Our target was an ArsR family transcriptional regulator from Nitratidesulfovibrio.

Target sequence: METKHAVTLFEALSSGTRLELFRLLIRHAPEGLVAGDIARLLGISASNLSFHLKALVHAGLITVEKEGKFLRYRAEIPLMLDLIAYLTSECCSGNPEQCQNFRKASKVVPQVLPENA

Starting minibinder: GLEEKLEALEEGFASVPGATEAQVEEARSQAEFFVKYEGGNFSEEEVEEDARDFAAYVEEDEGLSPEQAEEYRELFRRFLSQ

The two are predicted to dock like this:
Amino acid sequence: METKHAVTLFEALSSGTRLELFRLLIRHAPEGLVAGDIARLLGISASNLSFHLKALVHAGLITVEKEGKFLRYRAEIPLMLDLIAYLTSECCSGNPEQCQNFRKASKVVPQVLPENA
Amino acid sequence: GLEEKLEALEEGFASVPGATEAQVEEARSQAEFFVKYEGGNFSEEEVEEDARDFAAYVEEDEGLSPEQAEEYRELFRRFLSQ
Repeated sequence: METKHAVTLFEALSSGTRLELFRLLIRHAPEGLVAGDIARLLGISASNLSFHLKALVHAGLITVEKEGKFLRYRAEIPLMLDLIAYLTSECCSGNPEQCQNFRKASKVVPQVLPENA
Repeated sequence: GLEEKLEALEEGFASVPGATEAQVEEARSQAEFFVKYEGGNFSEEEVEEDARDFAAYVEEDEGLSPEQAEEYRELFRRFLSQ
């Protein structure tokens, strides 16, 4: 992942509403949620939700699929994990022993961090 | 058609004093996404609500001033009413 791409993803997530929206879709992966359920669960209007959904779709963080009259949105889990890998890939100059101490103190589950860290 | 309406809308957005090229492009992209996924036949009440929400979004998330956001609200309202 290039720095410019990571910046684009952080810009898309730089909203309280969009962070809550993305985390909601993460919780409901892989099935995702239809737009009406998202609006209800977040307590926001359909049009306000639409503007936030567009921002996340444009960044590639979520996808949209038409199911009859409904639109279903899903989190792009692989891209989210690539962003985390981008941030952590050179942790402590790649030294596994140094990263091991931080992992022991971390709330991050082992499978999210790089295997060699 | 829709592209012609979007081009006219984008020109309107660009005419608002102080709006950046990036803000204009985002606003146009938002309008296009909105009609693609929310449909095109809106009641007068829906149009007014949608325009208010659009103005709030561009002010809060794109950094337009309150005065710029109000101009964008009216442009978007007219776009939805076509």

Every structure and outcome here reflects how a prediction model saw the interface, and none was measured in a lab.

## Mutant 1: Phe54Asn

Phe54Asn, in the binder's third helix, scored far below the starting design, our first reference. The phenylalanine had rested against the target's Phe51, and with asparagine the model could not place the binder reliably. A small polar amide was probably a poor partner for that aromatic ring.

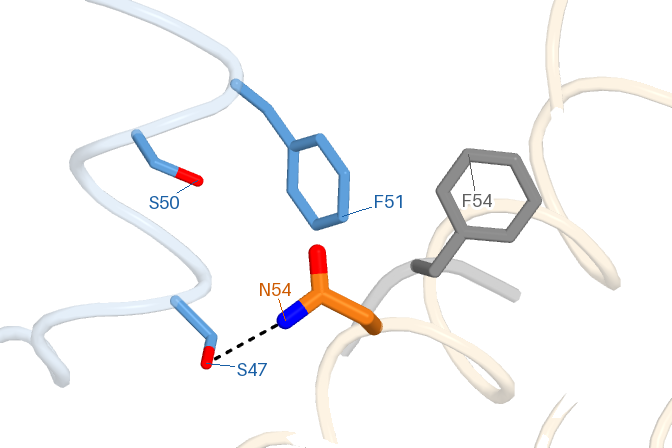
Phe54Asn near the target's Ser47, Ser50 and Phe51, with the old side chain in gray, the new one in orange and target residues in blue. These views use one predicted model apiece and draw its polar contacts as dashes; the description keeps to bonds found in a majority of the models.

## Mutant 2: Asp61Tyr

Further along that helix, Asp61Tyr scored below the reference. The aspartate had formed a salt bridge with the target's Arg18. Tyrosine has no negative charge to offer an arginine, which may be why the predicted complex became uncertain.

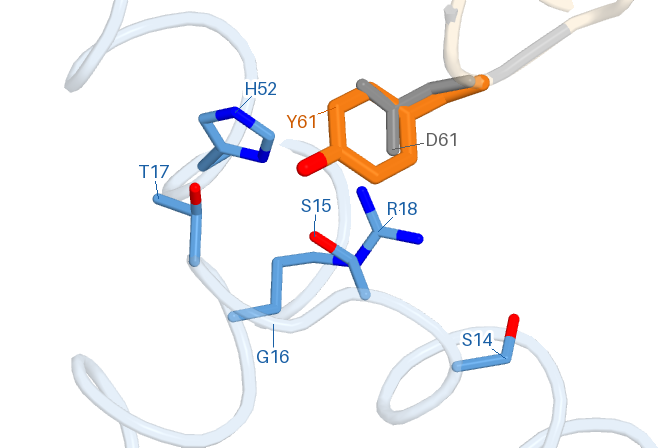
Asp61Tyr laid onto the earlier design's pose, near the target's Ser15, Arg18 and His52.

## Mutant 3: Phe54Val

Phe54Val came in far below the reference, and no dependable binding mode emerged. Valine kept the position nonpolar, but presumably could not reach the target's Phe51. Taken with asparagine, it suggested that the size or aromatic face of phenylalanine mattered here.

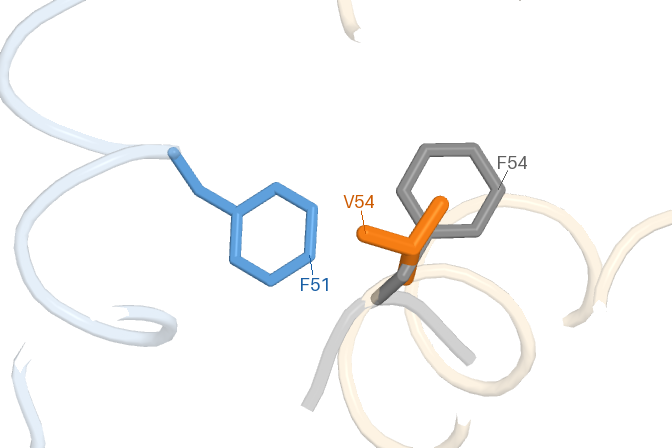
Phe54Val beside the target's Phe51.

## Mutant 4: Gln30Met

In the binder's second helix, Gln30Met scored below the reference. Glutamine had hydrogen-bonded to the backbone of the target's Phe51 and leaned against both that residue and Lys54. Methionine could not supply the same bond, but the model left the complex unresolved, so the cause stayed open.

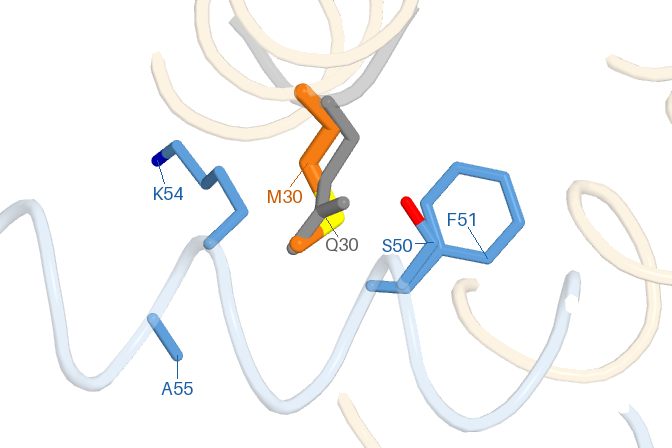
Gln30Met among the target's Ser50, Phe51, Lys54 and Ala55.

## Mutant 5: Asp61His

With Asp61His, the score fell far below the reference. The binder's placement was again doubtful. Histidine, like tyrosine, put a ring where a carboxylate had paired with the target's Arg18, so both results pointed toward a need for that charge.

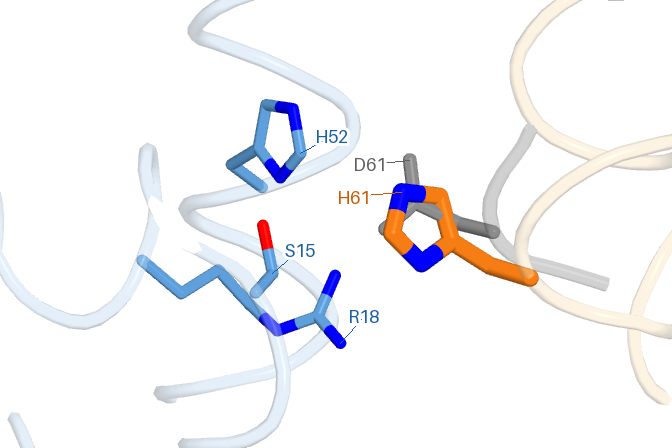
Asp61His near the target's Ser15, Arg18 and His52.

## Mutant 6: Phe33Ser

Phe33Ser, in the second helix, landed far below the reference. The ring had lain across Lys54 and Val57 on a target helix. Serine likely left that surface uncovered, and the model no longer settled on an arrangement for the two chains.

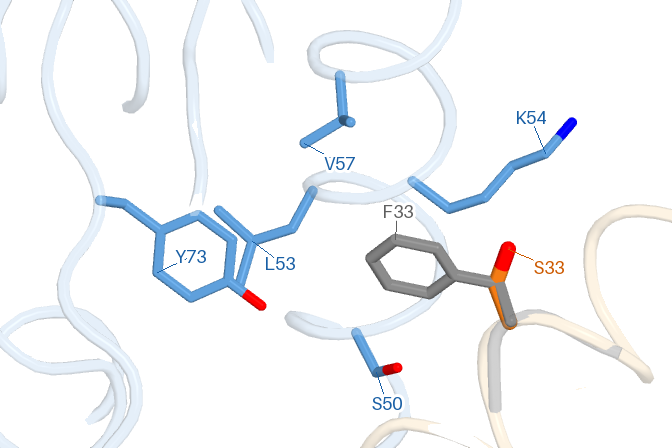
Phe33Ser laid onto the earlier design's pose, near the target's Leu53, Lys54 and Val57.

## Mutant 7: Gln30Ile

Gln30Ile scored above the reference and took its place. Isoleucine stayed against the target's Phe51 but gave up the backbone hydrogen bond and, in this prediction, the contact with Lys54. Elsewhere, the binder's Tyr57 gained a hydrogen bond to the target's Arg18. So glutamine's bond was dispensable. Since methionine had lowered the score, a compact shape may have counted for more than greasiness alone.

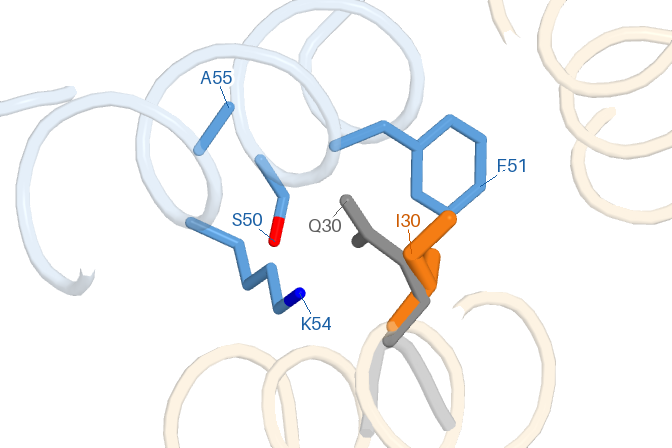
Gln30Ile among the target's Ser50, Phe51, Lys54 and Ala55.

## Mutant 8: Phe33Trp

Phe33Trp scored above the Ile30 reference, and we carried both substitutions forward. In that reference, phenylalanine had touched the target's Leu53, Lys54 and Val57. Tryptophan kept these, reached His58, and hydrogen-bonded to the target's Ser50, including its backbone. The broader ring and its NH donor plausibly outweighed a lost contact between the binder's Phe76 and the target's Phe51.

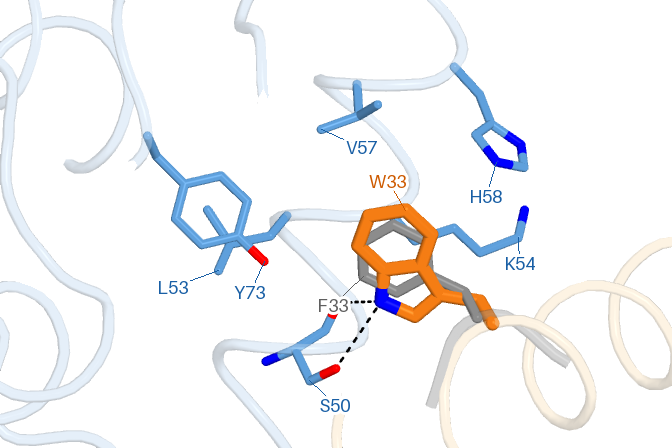
Phe33Trp with the target's Ser50, Leu53, Lys54, Val57 and His58.

## Mutant 9: Glu38Met

Glu38Met, also in the second helix, dropped the score far below the reference. Glutamate had sat against the target's Ser50, whereas methionine met Ala46 instead. The binder's Phe34 also lost touch with Ser50, and its Trp33 with the target's His58. A polar side chain seemed better suited to the serine's hydroxyl, and removing it may have unsettled the neighbors.

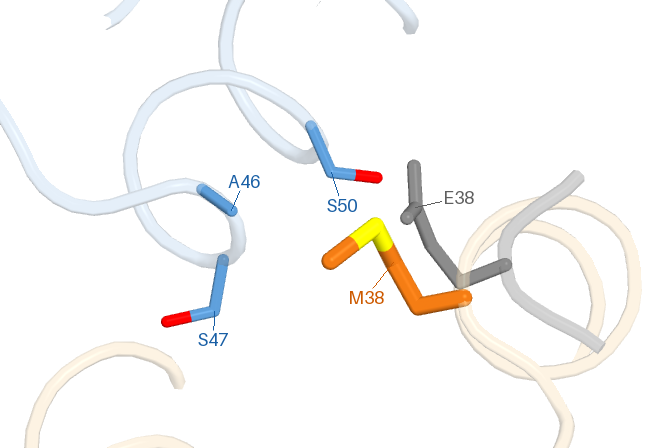
Glu38Met near the target's Ala46, Ser47 and Ser50.

## Mutant 10: Phe34Met

One helical turn away, Phe34Met scored far below the reference. Phenylalanine had spanned the target's Ser47, Ser50 and Phe51, while methionine held only Phe51. The binder's Glu38 came away from Ser50 too. A slim, flexible chain apparently could not cover what the flat ring had.

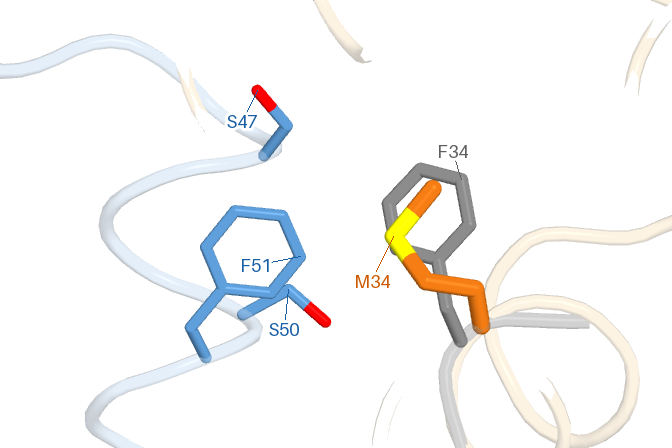
Phe34Met against the target's Ser47, Ser50 and Phe51.

## Mutant 11: Tyr37Asp

The score for Tyr37Asp was far below the reference. From the second helix, tyrosine had reached Val64 and Leu71 on the target's strands. Aspartate offered those nonpolar residues a short, charged group, a likely reason the model found no convincing complex.

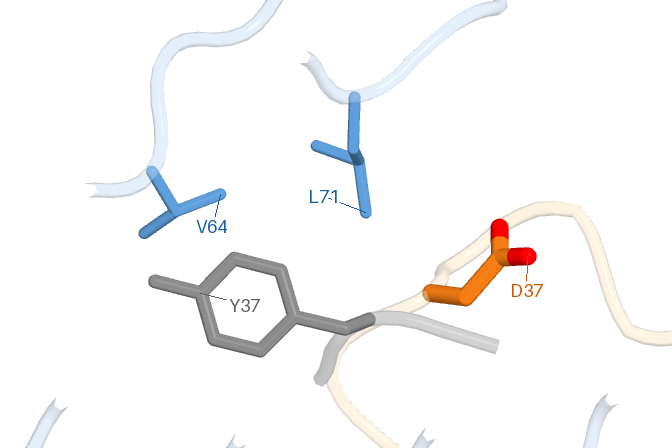
Tyr37Asp laid onto the earlier design's pose, beside the target's Val64 and Leu71.

## Mutant 12: Asp53Asn

Asp53Asn, in the third helix, fell far below the reference. Aspartate had hydrogen-bonded to the target's Ser45, in a loop, and to Ser47, in the adjoining helix. Asparagine is nearly the same size, yet the binder's position became uncertain. The serine hydroxyls may have needed a charged acceptor.

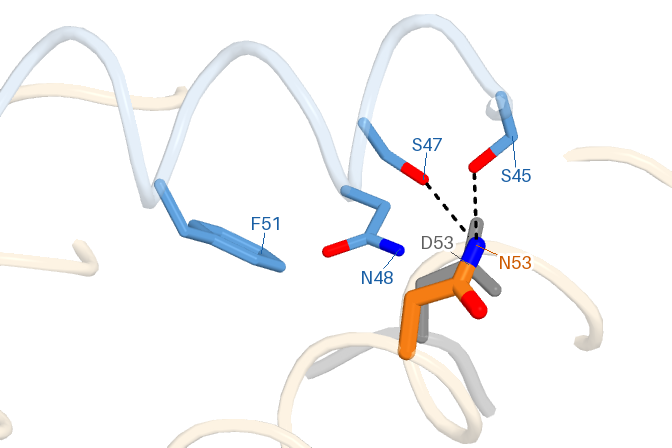
Asp53Asn near the target's Ser45, Ser47 and Asn48.

## Mutant 13: Tyr37Ile

Tyr37Ile scored about level with the reference, so tyrosine stayed. Isoleucine kept the target's Leu71 but no longer reached Val64. The binder's Phe76 returned to the target's Phe51, while Trp33 and Glu38 lost their contacts with the target's His58 and Ser50, respectively. A nonpolar side chain without a ring seemed sufficient here.

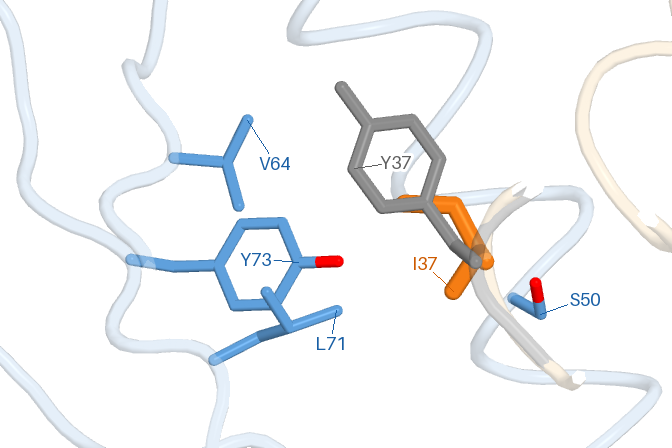
Tyr37Ile near the target's Val64, Leu71 and Tyr73.

## Mutant 14: Ile30Asp

Ile30Asp left the score essentially unchanged, and the reference kept isoleucine. That residue had been touching the target's Phe51 and Lys54. Aspartate stayed against Phe51 and formed a salt bridge with Lys54. The binder's Asp53 also met the target's Asn48, and its Tyr57 hydrogen-bonded to the Phe51 backbone, though its Phe34 lost the target's Ser50. Perhaps a short side chain could work here through either nonpolar contact or charge.

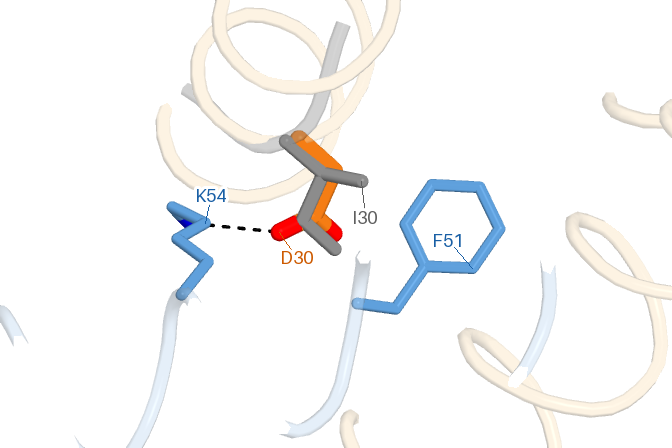
Ile30Asp beside the target's Phe51 and Lys54.

## Mutant 15: Tyr37Met

Tyr37Met scored above the reference and replaced it, joining Ile30 and Trp33. Methionine touched the target's Val64 and Leu71, just as tyrosine had, so the contacts alone did not explain the gain. Its flexible nonpolar chain may have fitted the pair more snugly, with a reach that isoleucine lacked.

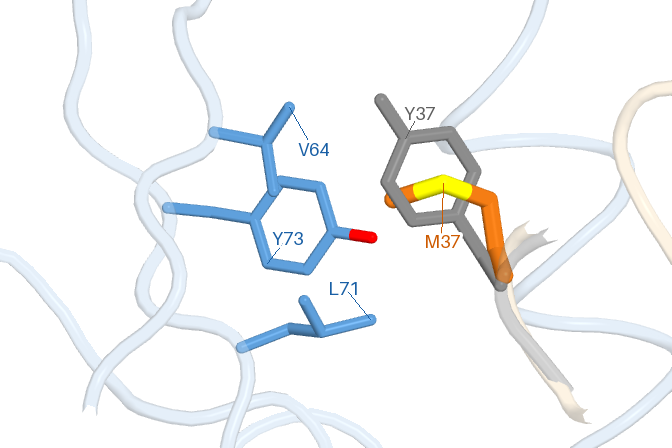
Tyr37Met near the target's Val64, Leu71 and Tyr73.

## Mutant 16: Phe34Ile

Phe34Ile finished far below this new reference. Where the ring had covered the target's Ser47, Ser50 and Phe51, isoleucine gave no trustworthy picture of the interface. Together with methionine, it suggested that this spot needed a broad aromatic face.

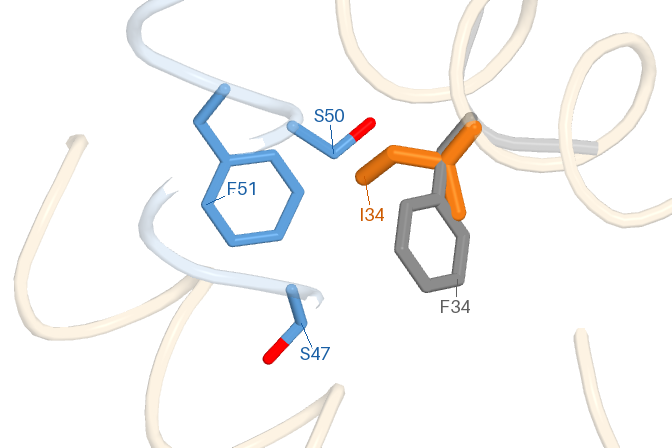
Phe34Ile laid onto the earlier design's pose, near the target's Ser47, Ser50 and Phe51.

## Mutant 17: Asp53Asn

Asp53Asn, now made alongside Met37, again scored far below the reference. The model once more could not position the binder with any certainty. The gain at position 37 evidently did not make up for altering the carboxylate that held the target's Ser45 and Ser47.

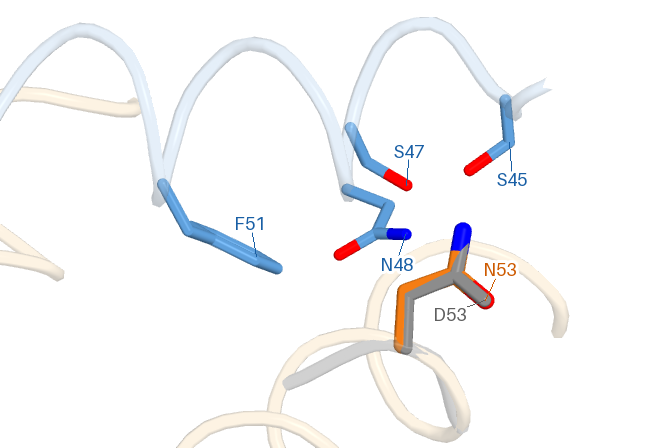
Asp53Asn laid onto the earlier design's pose, near the target's Ser45, Ser47 and Asn48.

## Mutant 18: Asp53Leu

Asp53Leu put the score far below the reference. Leucine's side chain cannot hydrogen-bond to the target's Ser45 or Ser47 at all, and the predicted complex was unreliable. Both replacements tried here removed the negative charge, the likeliest common cause.

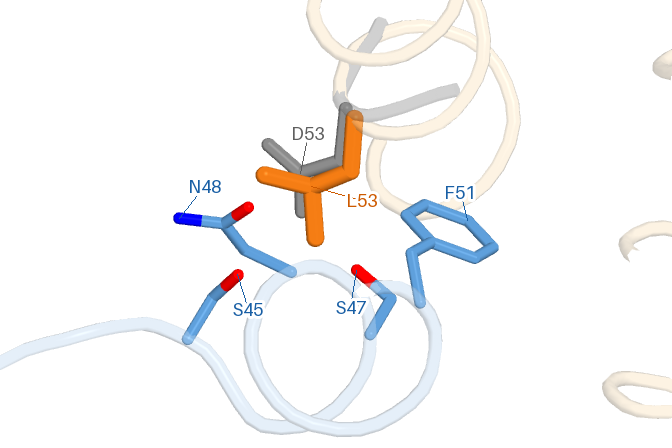
Asp53Leu laid onto the earlier design's pose, near the target's Ser45, Ser47 and Asn48.

## Mutant 19: Tyr57Leu

Tyr57Leu, in the third helix, scored far below the reference. Tyrosine had done two jobs, nestling against the target's Phe51 and His52 and hydrogen-bonding to Arg18. Leucine lacks both ring and hydroxyl, and with no clear binding mode we could not tell which loss mattered more.

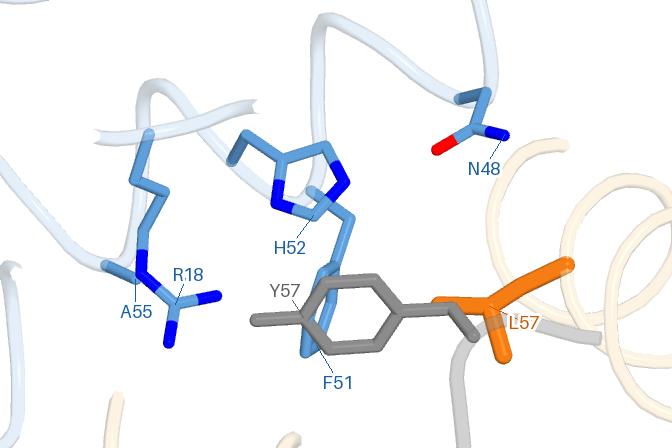
Tyr57Leu among the target's Arg18, Phe51 and His52.

## What the predictions favored

The best design was Gln30Ile/Phe33Trp/Tyr37Met, which scored far above the start and had a confidently predicted interface.

Final sequence: GLEEKLEALEEGFASVPGATEAQVEEARSIAEWFVKMEGGNFSEEEVEEDARDFAAYVEEDEGLSPEQAEEYRELFRRFLSQ

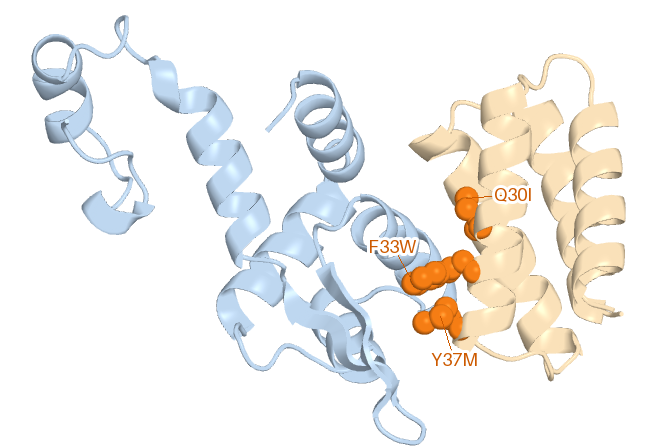
The whole final complex, with the target in pale blue, the binder in pale orange and the side chains that differ from the start as orange spheres.

The predictions favored a binder that surrounded the target's Phe51 with aromatic rings, supplied by Phe34, Phe54 and Tyr57. Every non-aromatic replacement tried at those positions scored far below its reference. Binder position 33 did best with tryptophan, which covered the target's Leu53, Lys54 and Val57 and hydrogen-bonded to Ser50. Position 37 called for a nonpolar side chain against the target's Val64 and Leu71, preferably methionine, and position 30 for a compact one, either isoleucine or aspartate.

Around that core, the predictions favored acidic binder residues: Asp53 for the target's Ser45 and Ser47, Asp61 for its Arg18, and Glu38 for its Ser50. The binder's Glu26, Ser29, Asp50 and Phe76 also made contacts but were never varied. For predicted binding, the things to avoid were shrinking the aromatic side chains, putting a charge against the target's Val64 and Leu71, and neutralizing the acids at 38, 53 or 61, even with a change as modest as aspartate to asparagine.